The starting design was a 74-residue minibinder against the bacterial ATP-dependent Clp protease adapter protein ClpS. All structures and outcomes described here were predicted computationally, and none was tested by experiment.

Target sequence: MSKEQTGRESGIGLAERKHLSPPRKYGVFLLNDDYTTMDFVVGVLTEIFLLAEEKAHAIMLLVHHEGKGLCGVYSRDVAQSKQQKVLDRARQEGHPLQCILEEM

Starting design: QFVVDPGMSRRERRRLLREIRRVIARETAAAARELERGFEALSPEEKRERQRAYNRAAREIIRRYWDAVAELLQ

In silico complex, binder last:
């Protein structure tokens, strides 16, 4: 469990206090590796993250060039569900693709 | 090579991304053919190395157009 101890973020508190602050959002990111195919990444972006094909391709290029690319921003539960779907599909098809969450 | 105008509409930006995608696909075509040659018969290790070589070659080509891609993603 990550520490919430420091933060430049004002209003740091437990998620249970939602009436006092907006719900926390999480970005879902894909990480680059040398083995996952470009077509697989585009498929993940279109089918799991429901991105238009052109944007999915551009994000795939971003992942390859910058090492990491944002797929979408969601509530914690939805972000975790998207992450798990990506990991399950990747491993089922033999790709080492990594997918992480970052609080936004 | 590609110039991104900050005043471009979302539709124009999508068209430019499609064009960049086509150029990258064209420039990676030789590497893609090499990846696919006899791929089914390769050992798992050979398949991984062929894929790695393709991904590295494609990344070199992507670098040529990255300024435009990065601008279009903003």
């Amino acid at each position: 469990m990550s520490k919430e101890q420091t933060g430049r973020e004002s209003g740091i508190g437990l998620a249970e206090r939602k009436h006092l602050s907006p719900p926390r959002k999480y970005g879902v990111f894909l990480l680059n590796d040398d083995y996952t195919t470009m077509d697989f990444v585009v498929g993940v972006l279109t089918e799991i993250f429901l991105l238009a094909e052109e944007k999915a391709h551009a994000i795939m290029l971003l992942v390859h060039h910058e090492g990491k690319g944002l797929c979408g921003v969601y509530s914690r539960d939805v972000a975790q569900s998207k992450q798990q779907k990506v990991l399950d599909r990747a491993r089922q098809e033999g790709h080492p693709l990594q997918c992480i969450l970052e609080e936004m | 090579q590609f110039v991104v105008d900050p005043g471009m509409s979302r539709r124009e930006r999508r068209r430019l991304l499609r064009e960049i995608r086509r150029v990258i696909a064209r420039e990676t075509a030789a590497a893609a053919r090499e990846l696919e040659r006899g791929f089914e018969a390769l050992s798992p290790e050979e398949k991984r190395e062929r894929q790695r070589a393709y991904n590295r070659a494609a990344r070199e080509i992507i670098r040529r157009y990255w300024d435009a891609v990065a601008e279009l993603l903003q």

The binder met ClpS with two helices. From helix 1, L17 and I24 rested on target A58 and L61, respectively, while R18 and R21 formed salt bridges with target E54 and E53. In helix 2, R48, Q51, R52 and N55 followed the target's D34–T37 loop, and A58 touched target M38. Farther along, I62, W66, V69 and L73 covered the helical surface around target L61 and L62.

Each variant was made from and compared with the template, meaning the best design up to that point.

## Variant 1: I24→F/R48→W

I24→F/R48→W loosened the binder's predicted hold relative to the starting template. I24 had lain against target L61, and R48 against target Y35. The variant could not be placed reliably on ClpS, so whether either bulky ring was a poor fit remained unresolved.

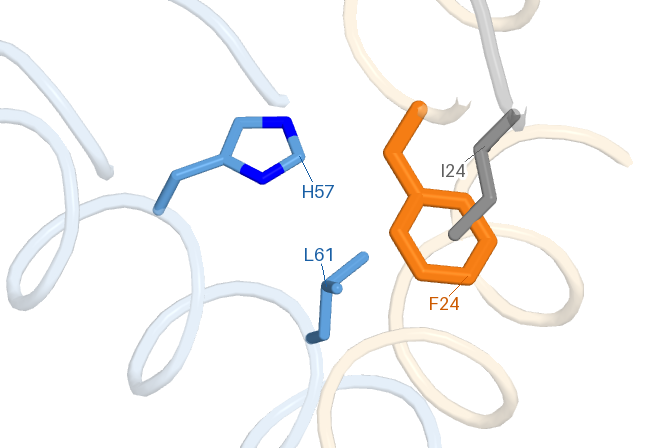
I24→F overlaid on the earlier design's pose, with the old side chain in gray, the new one in orange, and target H57 and L61 in blue. Each close-up shows one of several predicted models, with close polar atoms joined by dashes; some don't hold up in repeat predictions, and the text doesn't count them.

## Variant 2: R21→V

By the model's reckoning, the R21→V variant was a stronger binder than the template. In helix 1, valine gave up arginine's salt bridge with target E53 but stayed against target H57, suggesting that a compact nonpolar group served better here than a flexible charged one. Binder I62 also replaced binder A58 against target M38. The substitution was carried forward.

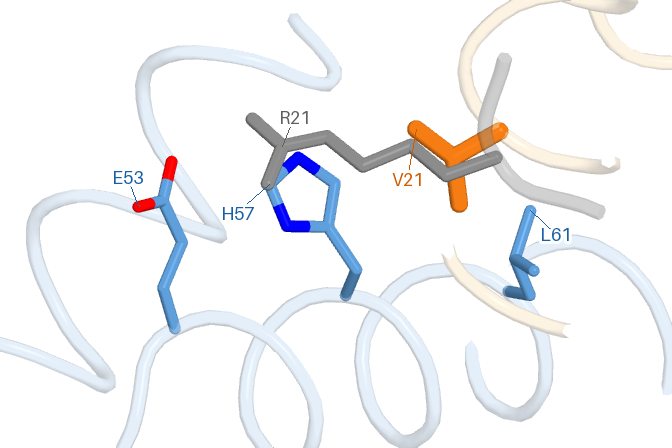
R21→V beside target E53, H57 and L61.

## Variant 3: L17→F

Against the template, L17→F won on predicted affinity. Leucine had reached only target A58, whereas phenylalanine spread from helix 1 across target E54, H57, A58 and L61. The broad ring probably buried more of this helical surface. Elsewhere, binder N55 gained contact with target Y35, and I62 left target M38. This variant became the template.

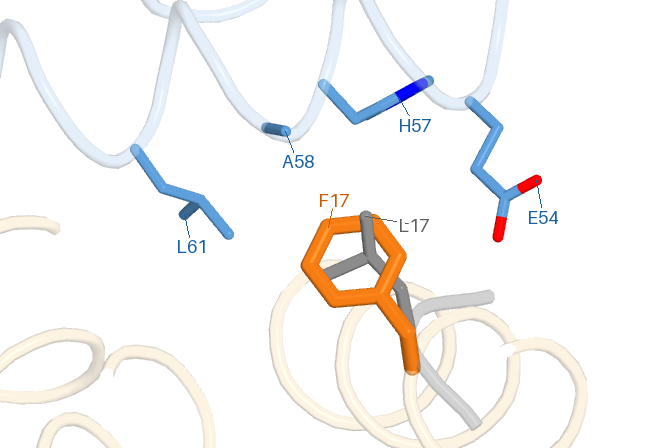
L17→F with target E54, H57, A58 and L61.

## Variant 4: F17→L/V21→F

F17→L/V21→F left the modelled hold far looser than the template's. The pair removed the ring at position 17 and put one a helical turn away, where valine had touched target H57. No dependable binding arrangement emerged. The new ring apparently could not stand in for the old, although the two effects were not separated.

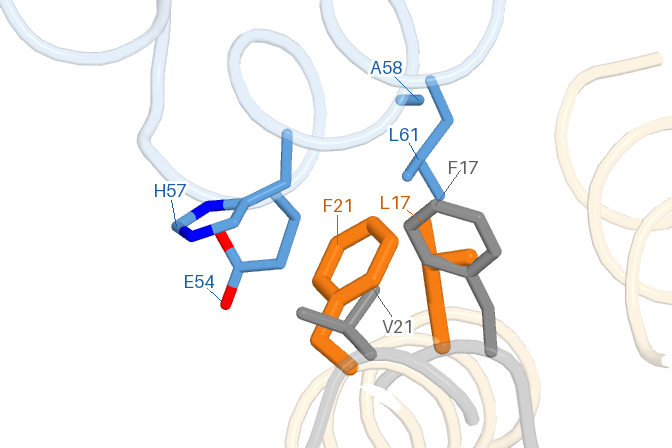
F17→L/V21→F near target E54, H57, A58 and L61.

## Variant 5: A32→K

The model rated A32→K a far stronger binder than the template. Alanine at this helix 1 site had made no persistent contact, while lysine formed a salt bridge with target D39. Its length and positive charge plausibly brought an unused acidic residue into the interface. A bridge between binder R18 and target E54 also appeared, and K32 was retained.

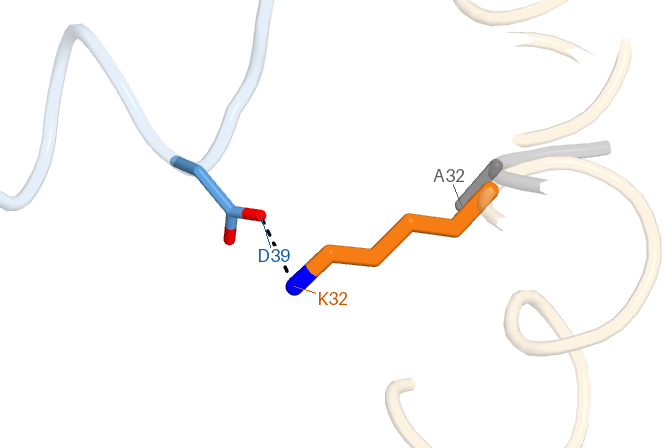
A32→K with target D39.

## Variant 6: R14→E/Y54→H

R14→E/Y54→H lost heavily to the template on computed affinity. Position 14 only grazed target E54 before and after, but glutamate put a like charge near it. In helix 2, Y54 had rested on target T37 and M38, whereas the smaller histidine found no lasting partner. Repulsion, lost packing or both could have been responsible.

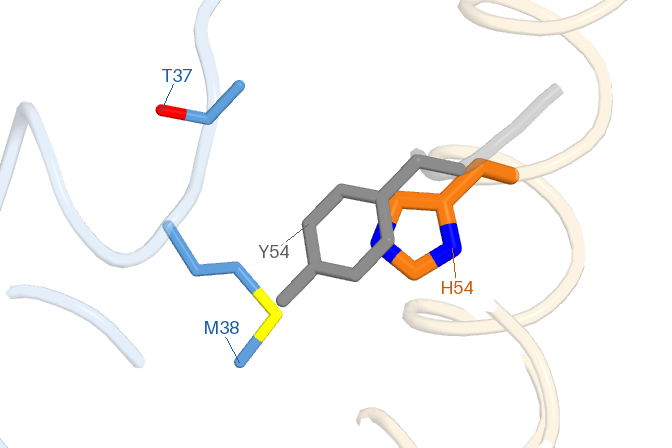
Y54→H beside target T37 and M38.

## Variant 7: F17→L

F17→L alone made the predicted hold much looser than the template's. Phenylalanine had covered target E54, A58 and L61, and with leucine the complex could no longer be modelled with confidence. This reversal supported the inference that the ring was an important anchor for helix 1.

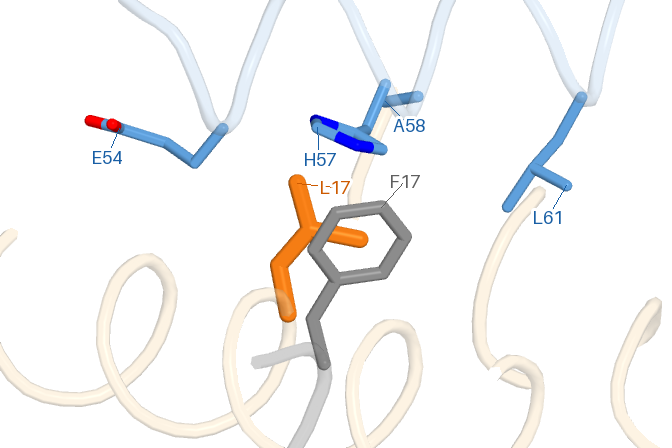
F17→L with target E54, H57, A58 and L61.

## Variant 8: F17→D

The F17→D variant was computed to be a far weaker binder than the template. It had no reliable placement from which to read contacts. Aspartate would be expected to suit this site poorly, bringing a short, negative side chain to nonpolar target A58 and L61 and acidic target E54.

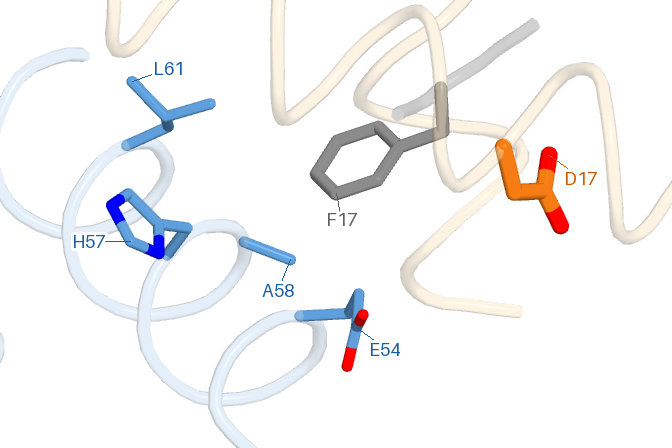
F17→D near target E54, H57, A58 and L61.

## Variant 9: F17→M

Against the template, F17→M lost by a wide margin on predicted affinity. Methionine still reached target E54 and A58 but not L61, which binder I24 now touched. Binder N55 gained a backbone hydrogen bond with target H64, while Y54 left target T37. A flexible hydrophobic chain seemed unable to replace the flat ring.

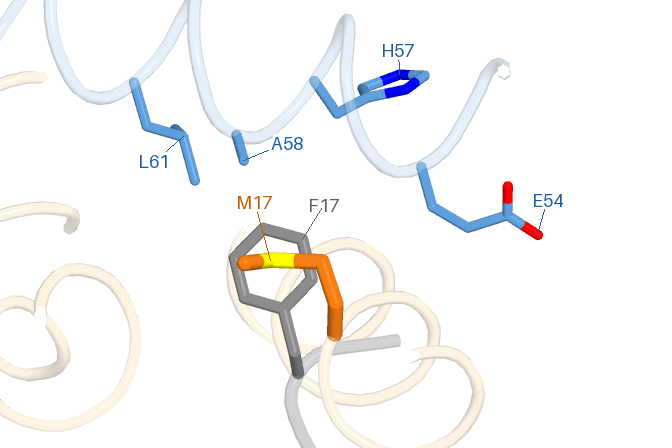
F17→M beside target E54, H57, A58 and L61.

## Variant 10: F17→I/L73→I

F17→I/L73→I greatly loosened the expected hold compared with the template. Of the ring's partners, I17 kept only target E54, and position 73 in helix 2 shifted from target L62 to A58. Other helix 2 contacts lapsed, including the salt bridge from R59 to target D34. Branching close to the backbone may have fitted poorly at either site.

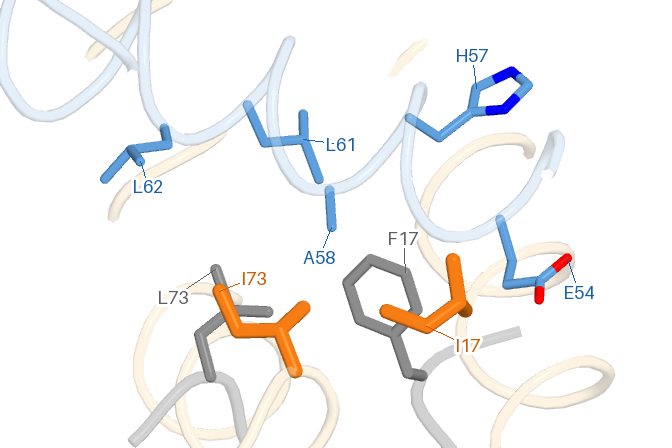
F17→I/L73→I with target E54, H57, A58, L61 and L62.

## Variant 11: N55→R

In the model, N55→R gave a weaker binder than the template. From helix 2, asparagine had hydrogen-bonded to the backbone of target D34 and T36. Arginine bonded to target N32, H64 and the backbone of D33 and T36, and formed a salt bridge with D33. However, binder Y54 lost target M38, and W66 lost its hydrogen bond to target H65. Accommodating the longer chain may have cost more than its new bonds returned.

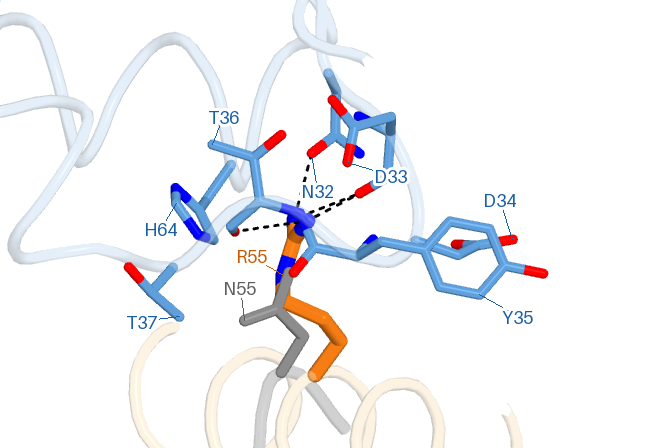
N55→R among target N32 through T37 and H64.

## Variant 12: D5→P/F17→L

D5→P/F17→L fell far behind the template on modelled affinity. Position 5, in a binder loop, made no stable contact as either residue. Leucine at 17 kept target A58 but lost E54 and L61. The result agreed with that of F17→L alone, leaving any effect of the proline unknown.

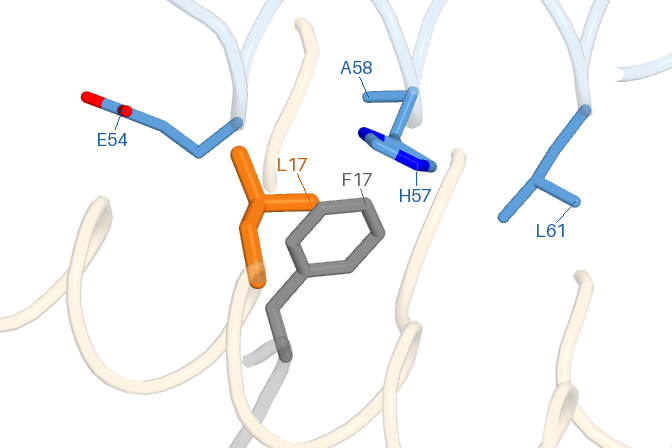
F17→L alongside target E54, H57, A58 and L61.

## Variant 13: R59→D

R59→D left the predicted hold about as it was. This helix 2 position traded a salt bridge with target D34 for a hydrogen bond to target H64. Either the exchange was roughly even or neither interaction contributed much. The template kept R59.

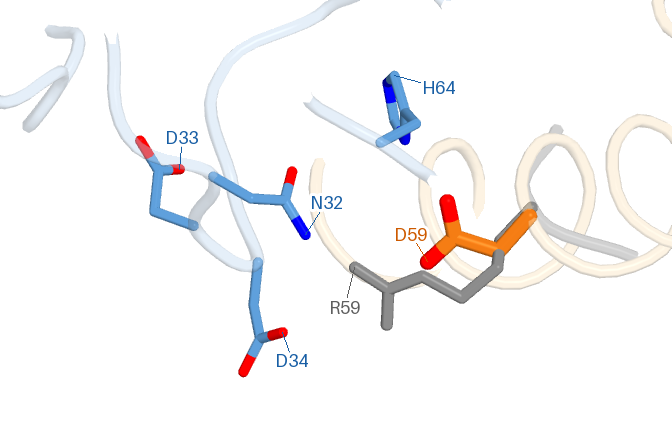
R59→D with target N32, D33, D34 and H64.

## Variant 14: A58→V

By the model's estimate, A58→V was a weaker binder than the template. The helix 2 alanine had sat against target M38. Valine, though larger, scarcely met that methionine, and binder Y54 lost contact with it too. A small side chain may have let the helix settle closer, and valine is also less favorable in helices.

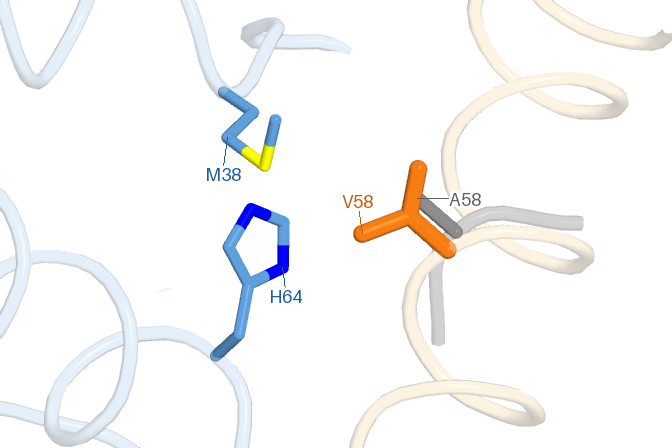
Binder A58→V beside target M38 and H64.

## Variant 15: Q51→Y/I61→A

Q51→Y/I61→A beat the template on predicted affinity. In helix 2, glutamine had touched only target Y35, whereas tyrosine also reached T37 and H95. Binder position 61 had no regular partner before or after. Elsewhere, binder I24, I62 and L73 gained target M38, H65 and A58, respectively, while Y54 left target M38. The ring's wider coverage was a plausible contributor, but neither substitution was tested alone. Both were carried forward.

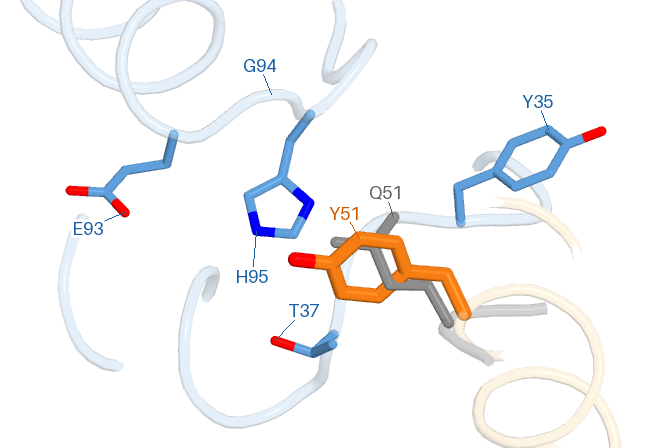
Q51→Y with target Y35, T37, E93, G94 and H95.

## Variant 16: N55→W

N55→W left the computed hold far looser than the template's. Asparagine had touched target D34 and bonded to the T36 backbone. Tryptophan bonded to the D34 backbone instead and spread over target D34 through M38 and H64. Meanwhile, binder R48 lost target Y35, and Y51 lost target T37 and H95. As with arginine, a large residue here appeared to gain contacts at its neighbors' expense.

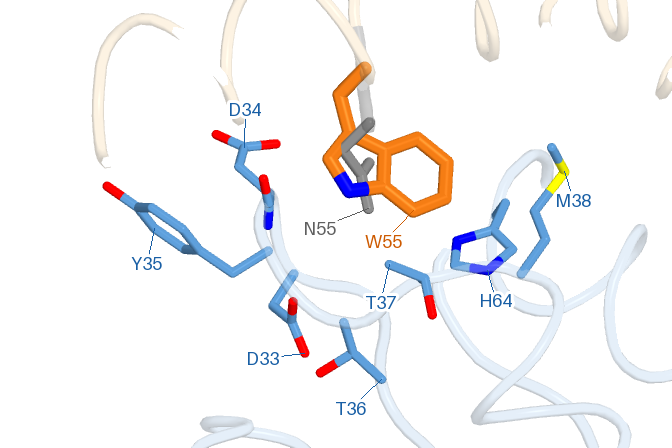
N55→W among target D33 through M38 and H64.

## Variant 17: V69→I

The model judged V69→I about as good a binder as the template. Both side chains lay against target L61 from helix 2, so the extra carbon apparently found little more to bury. V69 was kept.

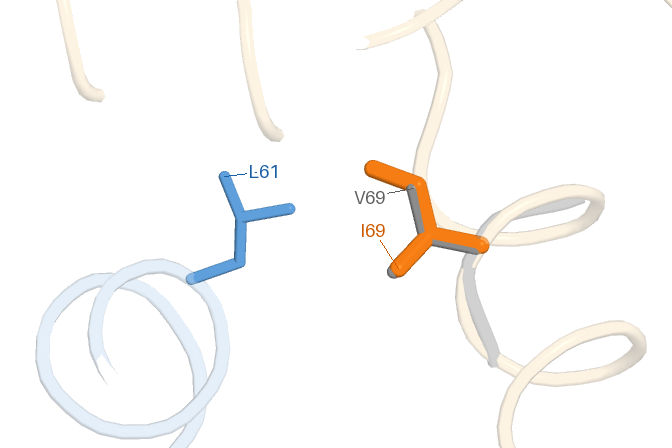
V69→I beside target L61.

## Final design and the preferences of ClpS

The best design overall was variant 15, which carried L17→F/R21→V/A32→K/Q51→Y/I61→A and was predicted to bind far more strongly than the starting design.

Final sequence: QFVVDPGMSRRERRRLFREIVRVIARETAAAKRELERGFEALSPEEKRERYRAYNRAAREAIRRYWDAVAELLQ

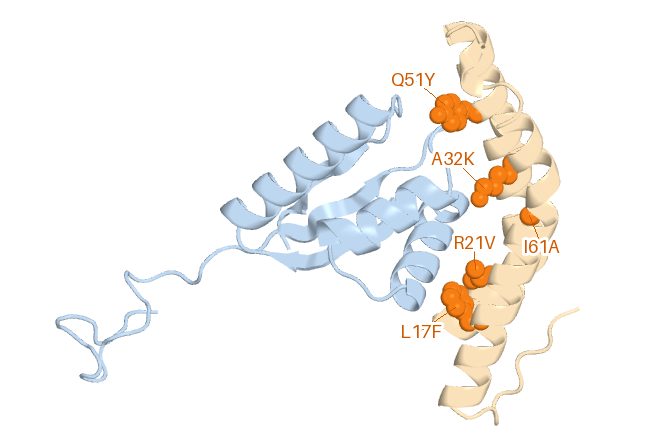
The final complex, with ClpS in pale blue, the binder in pale orange, and side chains that differ from the start as orange spheres.

On helix 1, the predictions favored an aromatic ring at position 17 across target E54, H57, A58 and L61, a compact nonpolar residue at 21 beside target H57, and a long positive side chain at 32 facing target D39. On helix 2, they favored a short hydrogen-bonding asparagine at 55 against the target loop and alanine at 58 against target M38. Tyrosine at 51 was favored in combination with alanine at 61. Binder I62, W66, V69 and L73 supplied hydrophobic cover around target L61 and L62, although I62 and W66 were never varied. Aspartate at 59 and isoleucine at 69 were tolerated without benefit.

The predictions argued against aliphatic or acidic replacements for F17, large residues at 55 and valine at 58. I24→F/R48→W and R14→E/Y54→H were also disfavored, though assessed only as pairs. Extra contacts from a larger side chain did not assure better predicted binding, particularly when neighboring residues lost theirs.